# Nanobody design against the ribonuclease VapC

The target is VapC, a bacterial ribonuclease. Its site combines helical segments with adjoining loops, and offers charged side chains, a hydrophobic patch and accessible backbone.

Target sequence: MIVLDTHAFLWWGQRNRRLTRAALRAIERSPRRGVAAVTLWELARLAEQQRIKVDVDIEAWLEEALAQEGVELLPITPGVAARSTRLGAFHADPADRLIVATALVHDVPLVTADSAITDSGVVETIW

Starting nanobody (VHH): DVQLVESGGGLVQPGGSLRLSCAASESFLGVAGMAWYRQGPGEQRELVAVIFRYGSTRYADSVKGRFTISRDNAKNMVYLLMSNLRPEDTAVYYCNRGGEGPWGQGTQVTVSS

Predicted starting complex, target first:
Amino acid sequence: MIVLDTHAFLWWGQRNRRLTRAALRAIERSPRRGVAAVTLWELARLAEQQRIKVDVDIEAWLEEALAQEGVELLPITPGVAARSTRLGAFHADPADRLIVATALVHDVPLVTADSAITDSGVVETIW
Amino acid sequence: DVQLVESGGGLVQPGGSLRLSCAASESFLGVAGMAWYRQGPGEQRELVAVIFRYGSTRYADSVKGRFTISRDNAKNMVYLLMSNLRPEDTAVYYCNRGGEGPWGQGTQVTVSS
Repeated sequence: MIVLDTHAFLWWGQRNRRLTRAALRAIERSPRRGVAAVTLWELARLAEQQRIKVDVDIEAWLEEALAQEGVELLPITPGVAARSTRLGAFHADPADRLIVATALVHDVPLVTADSAITDSGVVETIW
Repeated sequence: DVQLVESGGGLVQPGGSLRLSCAASESFLGVAGMAWYRQGPGEQRELVAVIFRYGSTRYADSVKGRFTISRDNAKNMVYLLMSNLRPEDTAVYYCNRGGEGPWGQGTQVTVSS
């Protein structure tokens, strides 16, 4: 399994060319594509802020995004929540901390274009 | 509870070398990075180098070509070989796994004539 951050998940569903060949290969070779629960909230926020264009009901759009092959919604467990508060080397917003903690708890790499996550040295990333 | 203990710091002349050691109480396998960070006087803590489970590494631009991170999985050790040291490398160096607090005491490296 791998975990996709919010933009990686969005770009994969869109077939967006911003997704690197290495990231796309890693996603397609993995039979299971983990999505942190907070990513749904982030996508809803991006749509509300008109930073992404969603022409249908947002709940329906998120349901279709989660219906993609091999996608697994990963909950904010007590372990994920606790781990997210202990990321002292990583000064990011709560959503990024929860996504990174999700990857760490599941012991799987994170697909992300975010250089702040990669340069933190906290978790193995793919881009 | 994984405990990490830094050692090997000291006073060294410019151009000198030191090897820092990080001893872990348990095996460090998985996607969490095993890393060295440093904090100079009045500065924020910054990543120096990280090593991941399959041996891939990343370095801060300021240390590329001078510092080498390595590990010994049998001994649960991570090393930082520092070569061609400069006064700006003076800092407290910390070993850390996965960015998780609390941070250790660190080991002081001082580069001075």

Numbering is sequential along each chain, with no antibody scheme applied. The structures and all effects on binding come from a prediction model, and none is measured.

At the start, the binder's CDR1 lies along target D107–P109 and V122–E124, and its CDR2 covers target T118, D119, G121, V123 and E124. CDR3 meets target R83, R86, G88 and A89, while framework residues reach target A89 and S120. All mutations are in the binder, and each design is compared with its parent, the best design up to that point.

1. Per the model, binding after G33T, F52Y and G101E drops far below the parent's, and no reliable complex forms. In the parent, G33 and G101 hydrogen-bond, backbone to backbone, with target V122 and R86 respectively, and F52 rests on target G121, V123 and E124. A branched threonine could crowd the backbone pairing at 33, but the three effects cannot be separated.

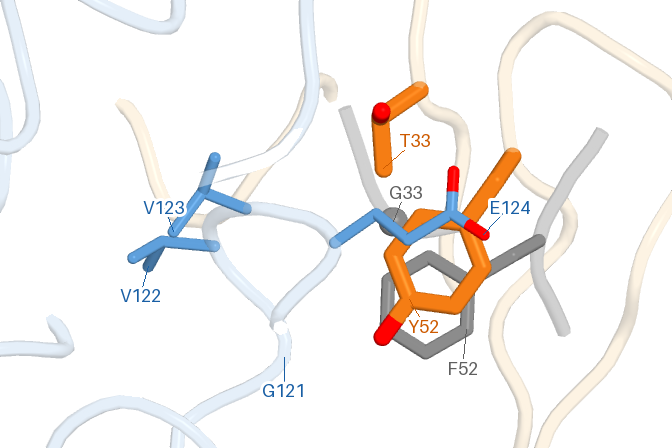
F52Y and G33T beside target G121–E124, with old side chains gray, new ones orange and target residues blue. The close-ups each come from a single predicted structure, whose polar contacts are dashed; the text goes by what most predictions agree on, which may be fewer bonds.

2. For the G30Q, G33N, R53K variant, we'd expect binding to be far weaker than the parent's. Its placement is uncertain. G30 only grazes target D107 in the parent, and R53 forms a salt bridge with target E124. Lysine keeps that positive charge, so suspicion falls more on the lost glycines, which fit tight spaces and allow unusual backbone angles.

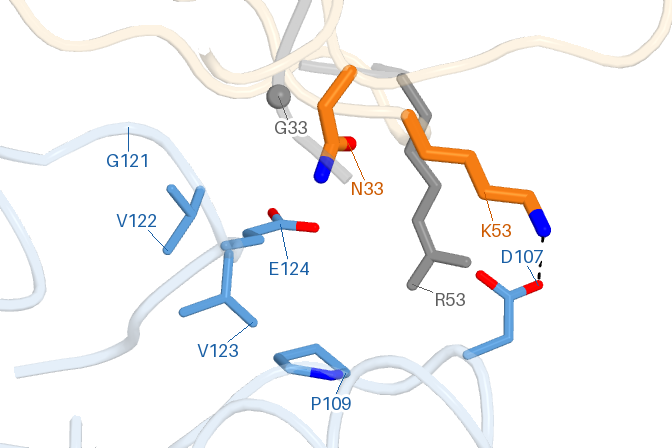
G33N and R53K with target D107, P109 and G121–E124.

3. With V31E, F52Y and G98M in place, the binder is predicted to underperform the parent badly, with no dependable pose. The parent's V31 nestles among target D107, V108, P109, V123 and E124, and G98 lies just against target L87, L104 and V122. Glutamate would bring a negative charge into a greasy patch flanked by acids, a plausible but untested cause.

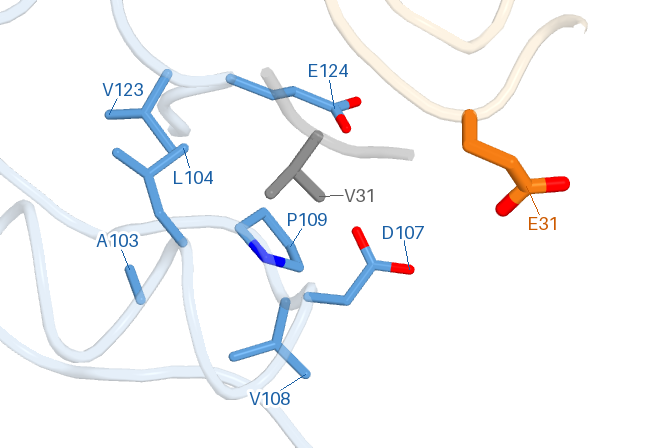
V31E, laid onto the parent's pose, among target L104, D107–P109, V123 and E124.

4. Modelled binding after V31M alone moves sharply downward. Methionine keeps the backbone hydrogen bonds to target D107 and E124 and still touches D107–P109, but loses valine's packing against V123 and E124. Binder R53 also trades its salt bridge with target E124 for one with D107. Hydrophobicity alone seems insufficient here, and valine's compact shape probably matters.

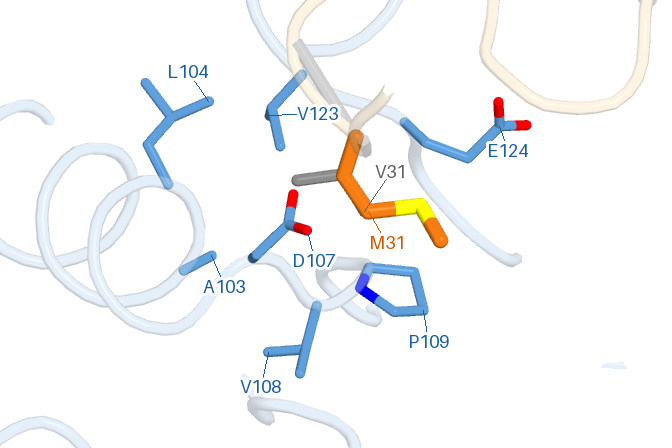
V31M among target L104, D107–P109, V123 and E124.

5. For V31I, R53Q and G98V, we'd expect much weaker binding than the parent's, and the model cannot settle on a pose. Isoleucine enlarges the side chain at the target's V108/P109/V123 patch, glutamine cannot form the salt bridge to target E124, and valine adds bulk near target V122. Any of these could be responsible.

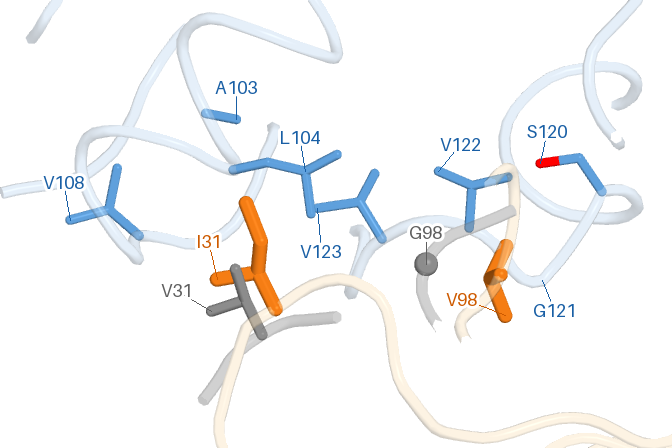
V31I and G98V, laid onto the parent's pose, near target L104, V108 and S120–V123.

6. With G101N in place, the binder is predicted to outbind the parent. Asparagine retains the backbone hydrogen bond that glycine makes with target R86 and shows no new contact of its own, so the contacts leave the gain unexplained. It may steady CDR3 by being less flexible than glycine. G101N is carried forward.

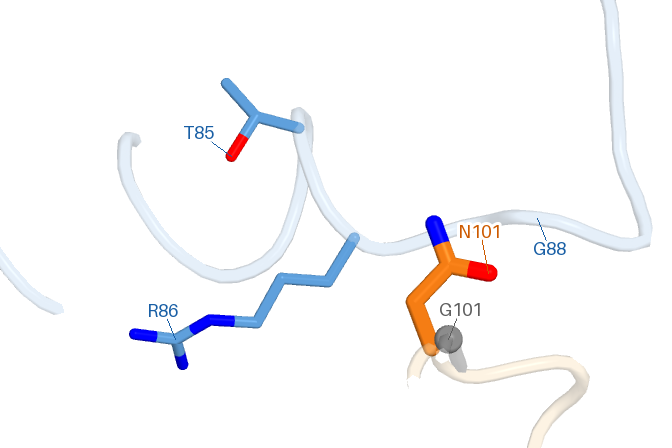
G101N beside target T85, R86 and G88.

7. Per the model, binding after V50Q, R58H and N101L falls steeply, and no convincing complex remains. In the parent, V50 sits against target G121, while R58 lies on target T118 and pairs with D119. Glutamine makes a nonpolar contact polar, and histidine, shorter and mostly neutral, is a poor substitute in a salt bridge. Leucine's effect beside target R86 is not separable from these.

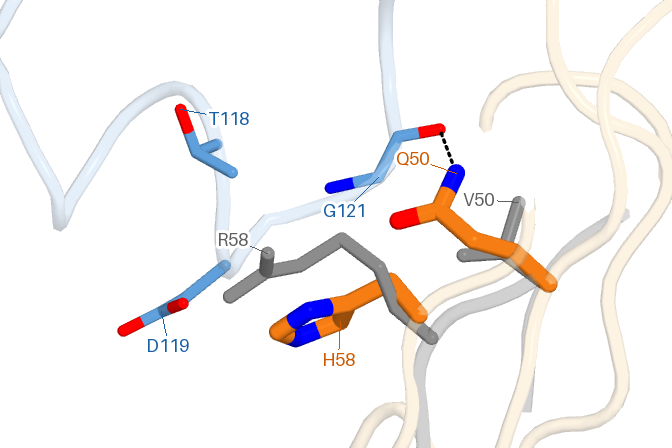
R58H and V50Q opposite target T118, D119 and G121.

8. For the S56T variant, we'd expect binding to be on par with the parent's. Neither serine nor threonine at this CDR2 position makes lasting contact with the target, so the extra methyl group presumably has little to affect. The parent is retained.

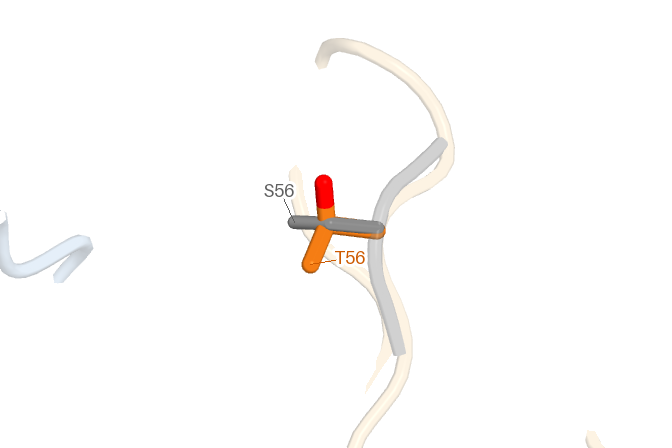
S56T, with no target residue close enough to draw.

9. With A32M, Y54P and G98R, the binder appears in the model to fall far short of the parent and cannot be placed reliably. The parent's A32 brushes target R83, L104 and V122, and Y54 brushes target E124. Long side chains at 32 and 98 may find no room near target L104 and V122, and proline could bend CDR2.

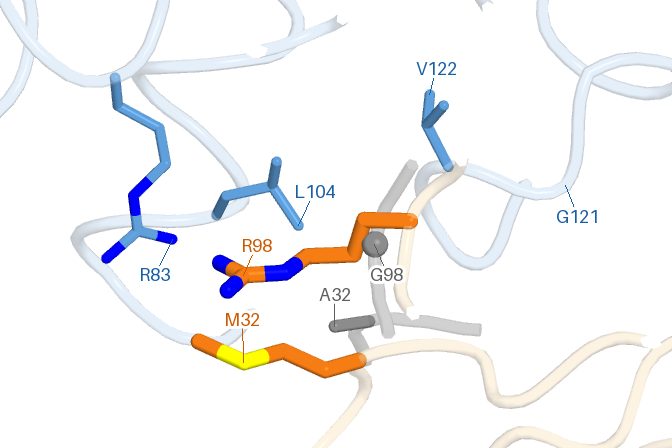
G98R and A32M near target R83, L104, G121 and V122.

10. Predicted binding after R58S, G99I and E100Y moves far downward, leaving no trustworthy pose. These mutations remove the side chains that form salt bridges from binder R58 to target D119 and from binder E100 to target R83. Isoleucine also adds bulk where G99 pairs with the backbone of target G88 and A89. Lost charge pairing and crowding are both plausible causes.

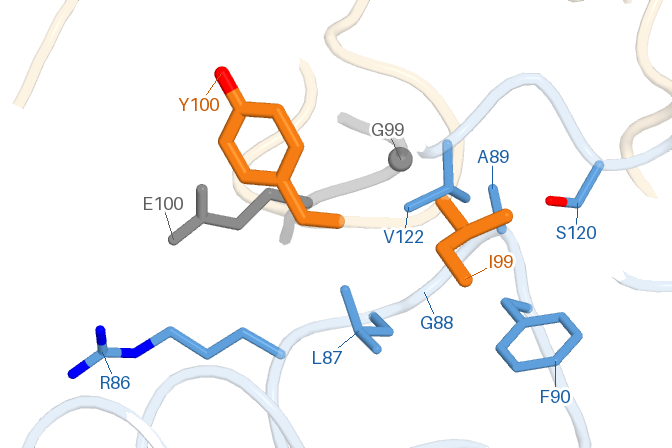
G99I and E100Y, laid onto the parent's pose, near target R86–F90, S120 and V122.

11. For the G30I, V31N, G99R variant, we'd expect binding to be far weaker than the parent's, with the docking unresolved. Asparagine puts a polar amide where V31 meets target L104, V108, P109 and V123. The other mutations replace glycines next to target D107 and G88/A89 with large residues. None is tested separately here.

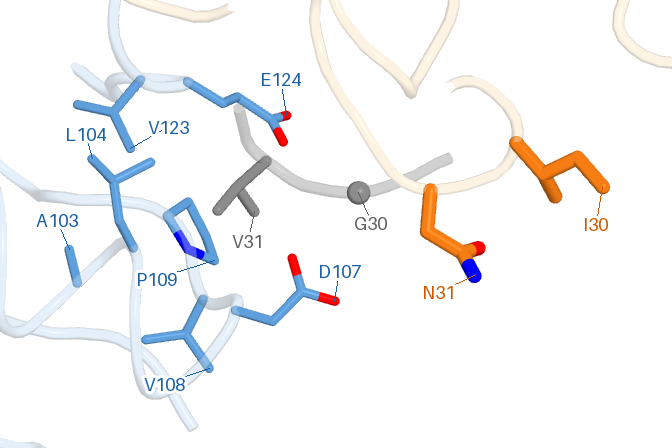
V31N and G30I, laid onto the parent's pose, near target L104, D107–P109, V123 and E124.

12. With L29S in place, the binder is predicted to match the parent. This CDR1 position has no persistent target contact with either side chain, which probably explains why a small polar residue can replace a hydrophobic one. The mutation is not kept.

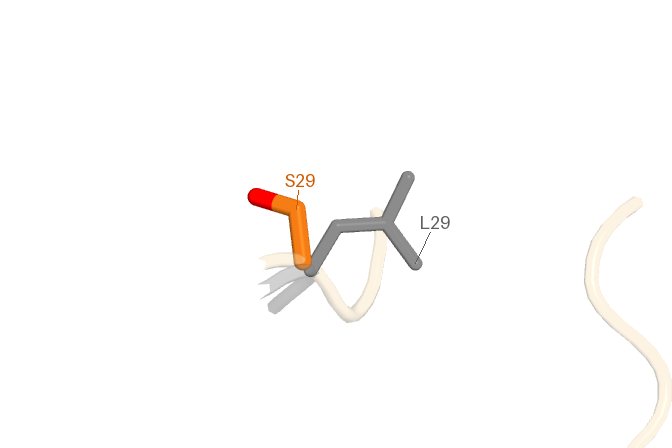
L29S, with no target residue within drawing range.

13. Per the model, binding after F52I, G99W and N101L declines sharply, and no well-defined complex emerges. Isoleucine removes the flat ring lying over target G121, V123 and E124, and leucine replaces the amide beside target R86. Tryptophan seems especially hard to fit where G99 meets the target's backbone, although every replacement of G99 so far comes with other mutations.

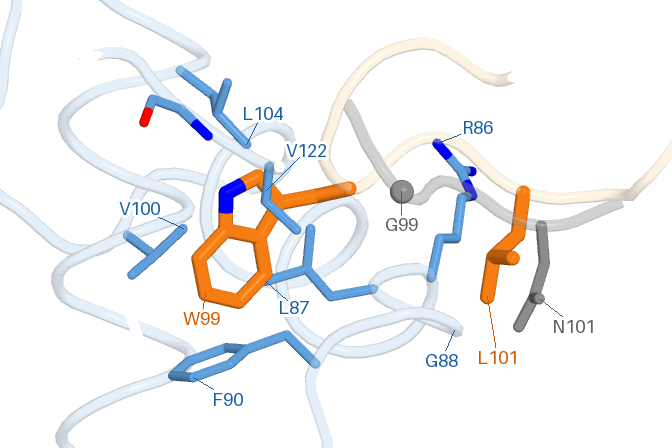
G99W and N101L, laid onto the parent's pose, near target R86–G88, F90, L104 and V122.

14. For A32P alone, we'd expect binding far below the parent's, and the pose is no longer credible. Alanine makes only glancing contact with target R83, L104 and V122, but it sits between binder V31 and G33, whose backbones bond to the target. Proline restricts the backbone and lacks an amide hydrogen, so it probably disrupts this stretch.

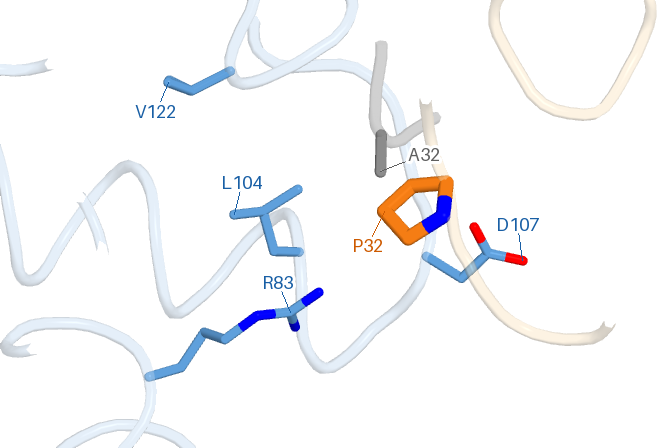
A32P near target R83, L104, D107 and V122.

15. With V31G in place, the binder is predicted to underperform the parent by a wide margin. Glycine keeps the backbone hydrogen bond to target D107 but loses the one to E124, along with all of valine's packing. Binder R53 switches from target E124 to D107, binder S56 bonds to E124, and binder R97 comes close to the like-charged target R83. Emptying the patch seems to unsettle the surrounding interface.

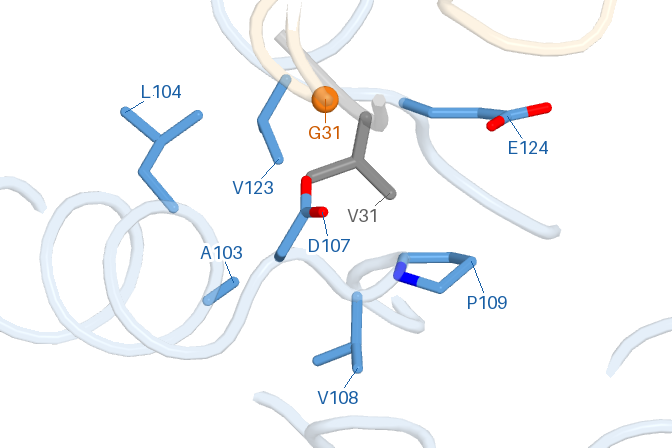
V31G among target L104, D107–P109, V123 and E124.

16. Modelled binding after M34N, F52Y and Y54F moves upward from the parent's. Y52 keeps the ring's contacts with target G121, V123 and E124 and adds a hydrogen bond to the V123 backbone. Position 34 stays off the target, position 54 still only skims target E124, and binder V31 loses contact with target L104. The new bond is an attractive explanation, but F52Y is not isolated, and it also occurs in the much poorer designs 1 and 3. All three mutations are carried forward.

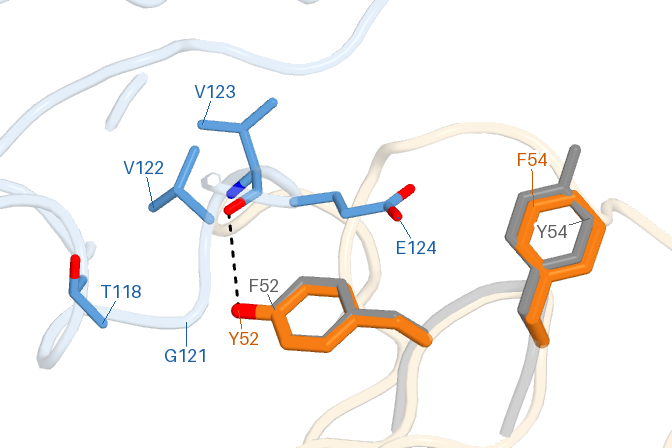
F52Y and Y54F near target T118 and G121–E124.

17. For V31G on this new parent, we'd again expect far weaker binding. The packing disappears, and this time the backbone bond to target E124 survives while the one to D107 goes. Binder R53 loses its salt bridge to E124. New hydrogen bonds from binder Y52 to target G121 and binder S56 to target E124, plus a salt bridge from binder E100 to target R86, evidently do not compensate.

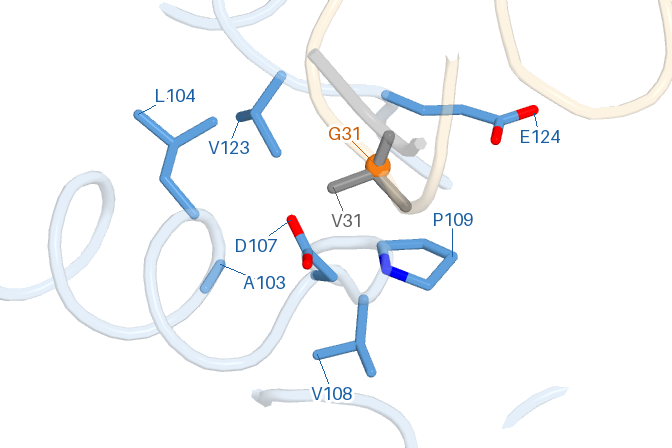
V31G with target L104, D107–P109, V123 and E124.

18. With L29F, V31G and Y52F, the binder is predicted to trail the parent heavily. F29 just reaches target D107, and F52 loses the bond to target V123 and the contact with G121. Binder R53 again gives up its salt bridge to target E124, and binder E100 stops packing against target R86. G31 keeps its backbone bonds but none of the packing. Since V31G alone causes a large predicted loss, this says little about the other two mutations.

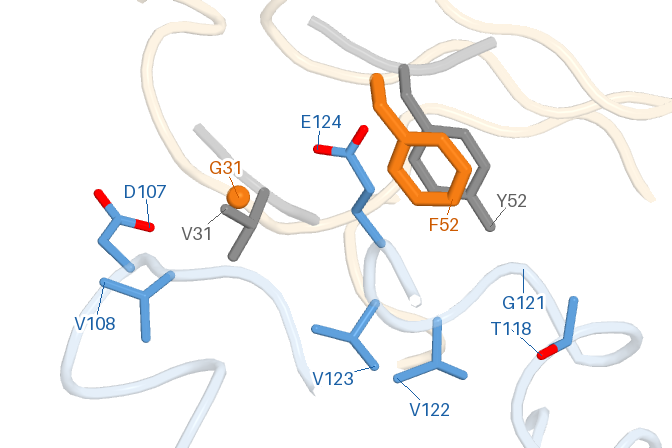
V31G and Y52F near target D107, V108 and G121–E124.

19. Per the model, binding after G30F moves well below the parent's. Phenylalanine presses against target D107, which glycine merely grazes, and binder E100 gains a salt bridge to target R86. However, binder V31 no longer packs against target E124. A ring is a poor partner for a carboxylate, and losing glycine may shift CDR1 enough to unseat its neighbor.

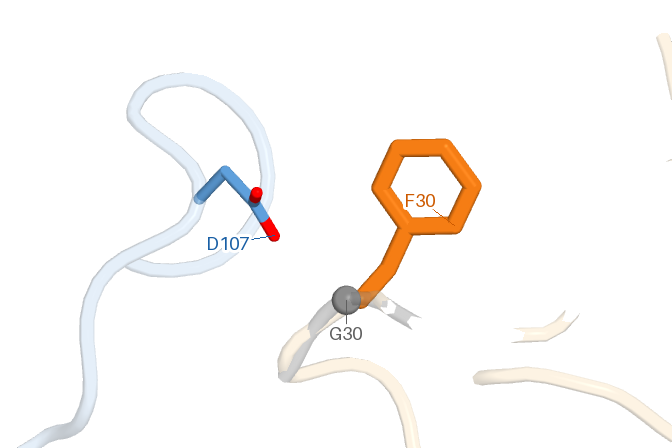
G30F beside target D107.

The best design overall is design 16, which carries M34N, F52Y, Y54F and G101N. It is predicted to bind far better than the starting nanobody, with a confidently modelled interface.

Final sequence: DVQLVESGGGLVQPGGSLRLSCAASESFLGVAGNAWYRQGPGEQRELVAVIYRFGSTRYADSVKGRFTISRDNAKNMVYLLMSNLRPEDTAVYYCNRGGENPWGQGTQVTVSS

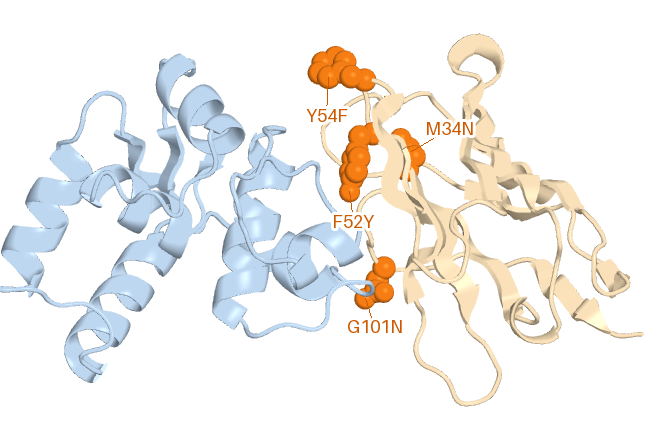
The final complex, with the target pale blue, the binder pale orange and side chains that differ from the start as orange spheres.

Against this target, the predictions favor a CDR1 that lies close along the target's backbone. The clearest requirement is valine at binder position 31, filling the patch at target V108, P109 and V123 while its backbone bonds to D107 and E124. Methionine and glycine each fare much worse there. Its neighbors are best left as G30, A32 and G33, avoiding in particular a bulky ring at 30 or proline at 32.

In CDR2, the favored design has tyrosine at 52, covering target G121, V123 and E124 and bonding to the V123 backbone, with arginines at 53 and 58 facing target E124 and D119. Nonpolar binder residues L47 and V50 rest on target G121. In CDR3, it has glycine at 99 against target G88 and A89, an acid at 100 for target R83, and asparagine at 101, which in the final model both packs against R86 and bonds to its backbone. Framework Y37 and W103 cover target A89, and Y37 also bonds to the S120 backbone.

The predictions discourage enlarging binder glycines 33, 98 and 99 or removing the charge pairs, though that evidence comes only from combined mutations. Positions 29 and 56 tolerate the single changes tried. Added contacts bring no predicted benefit when they come at the expense of V31's fit.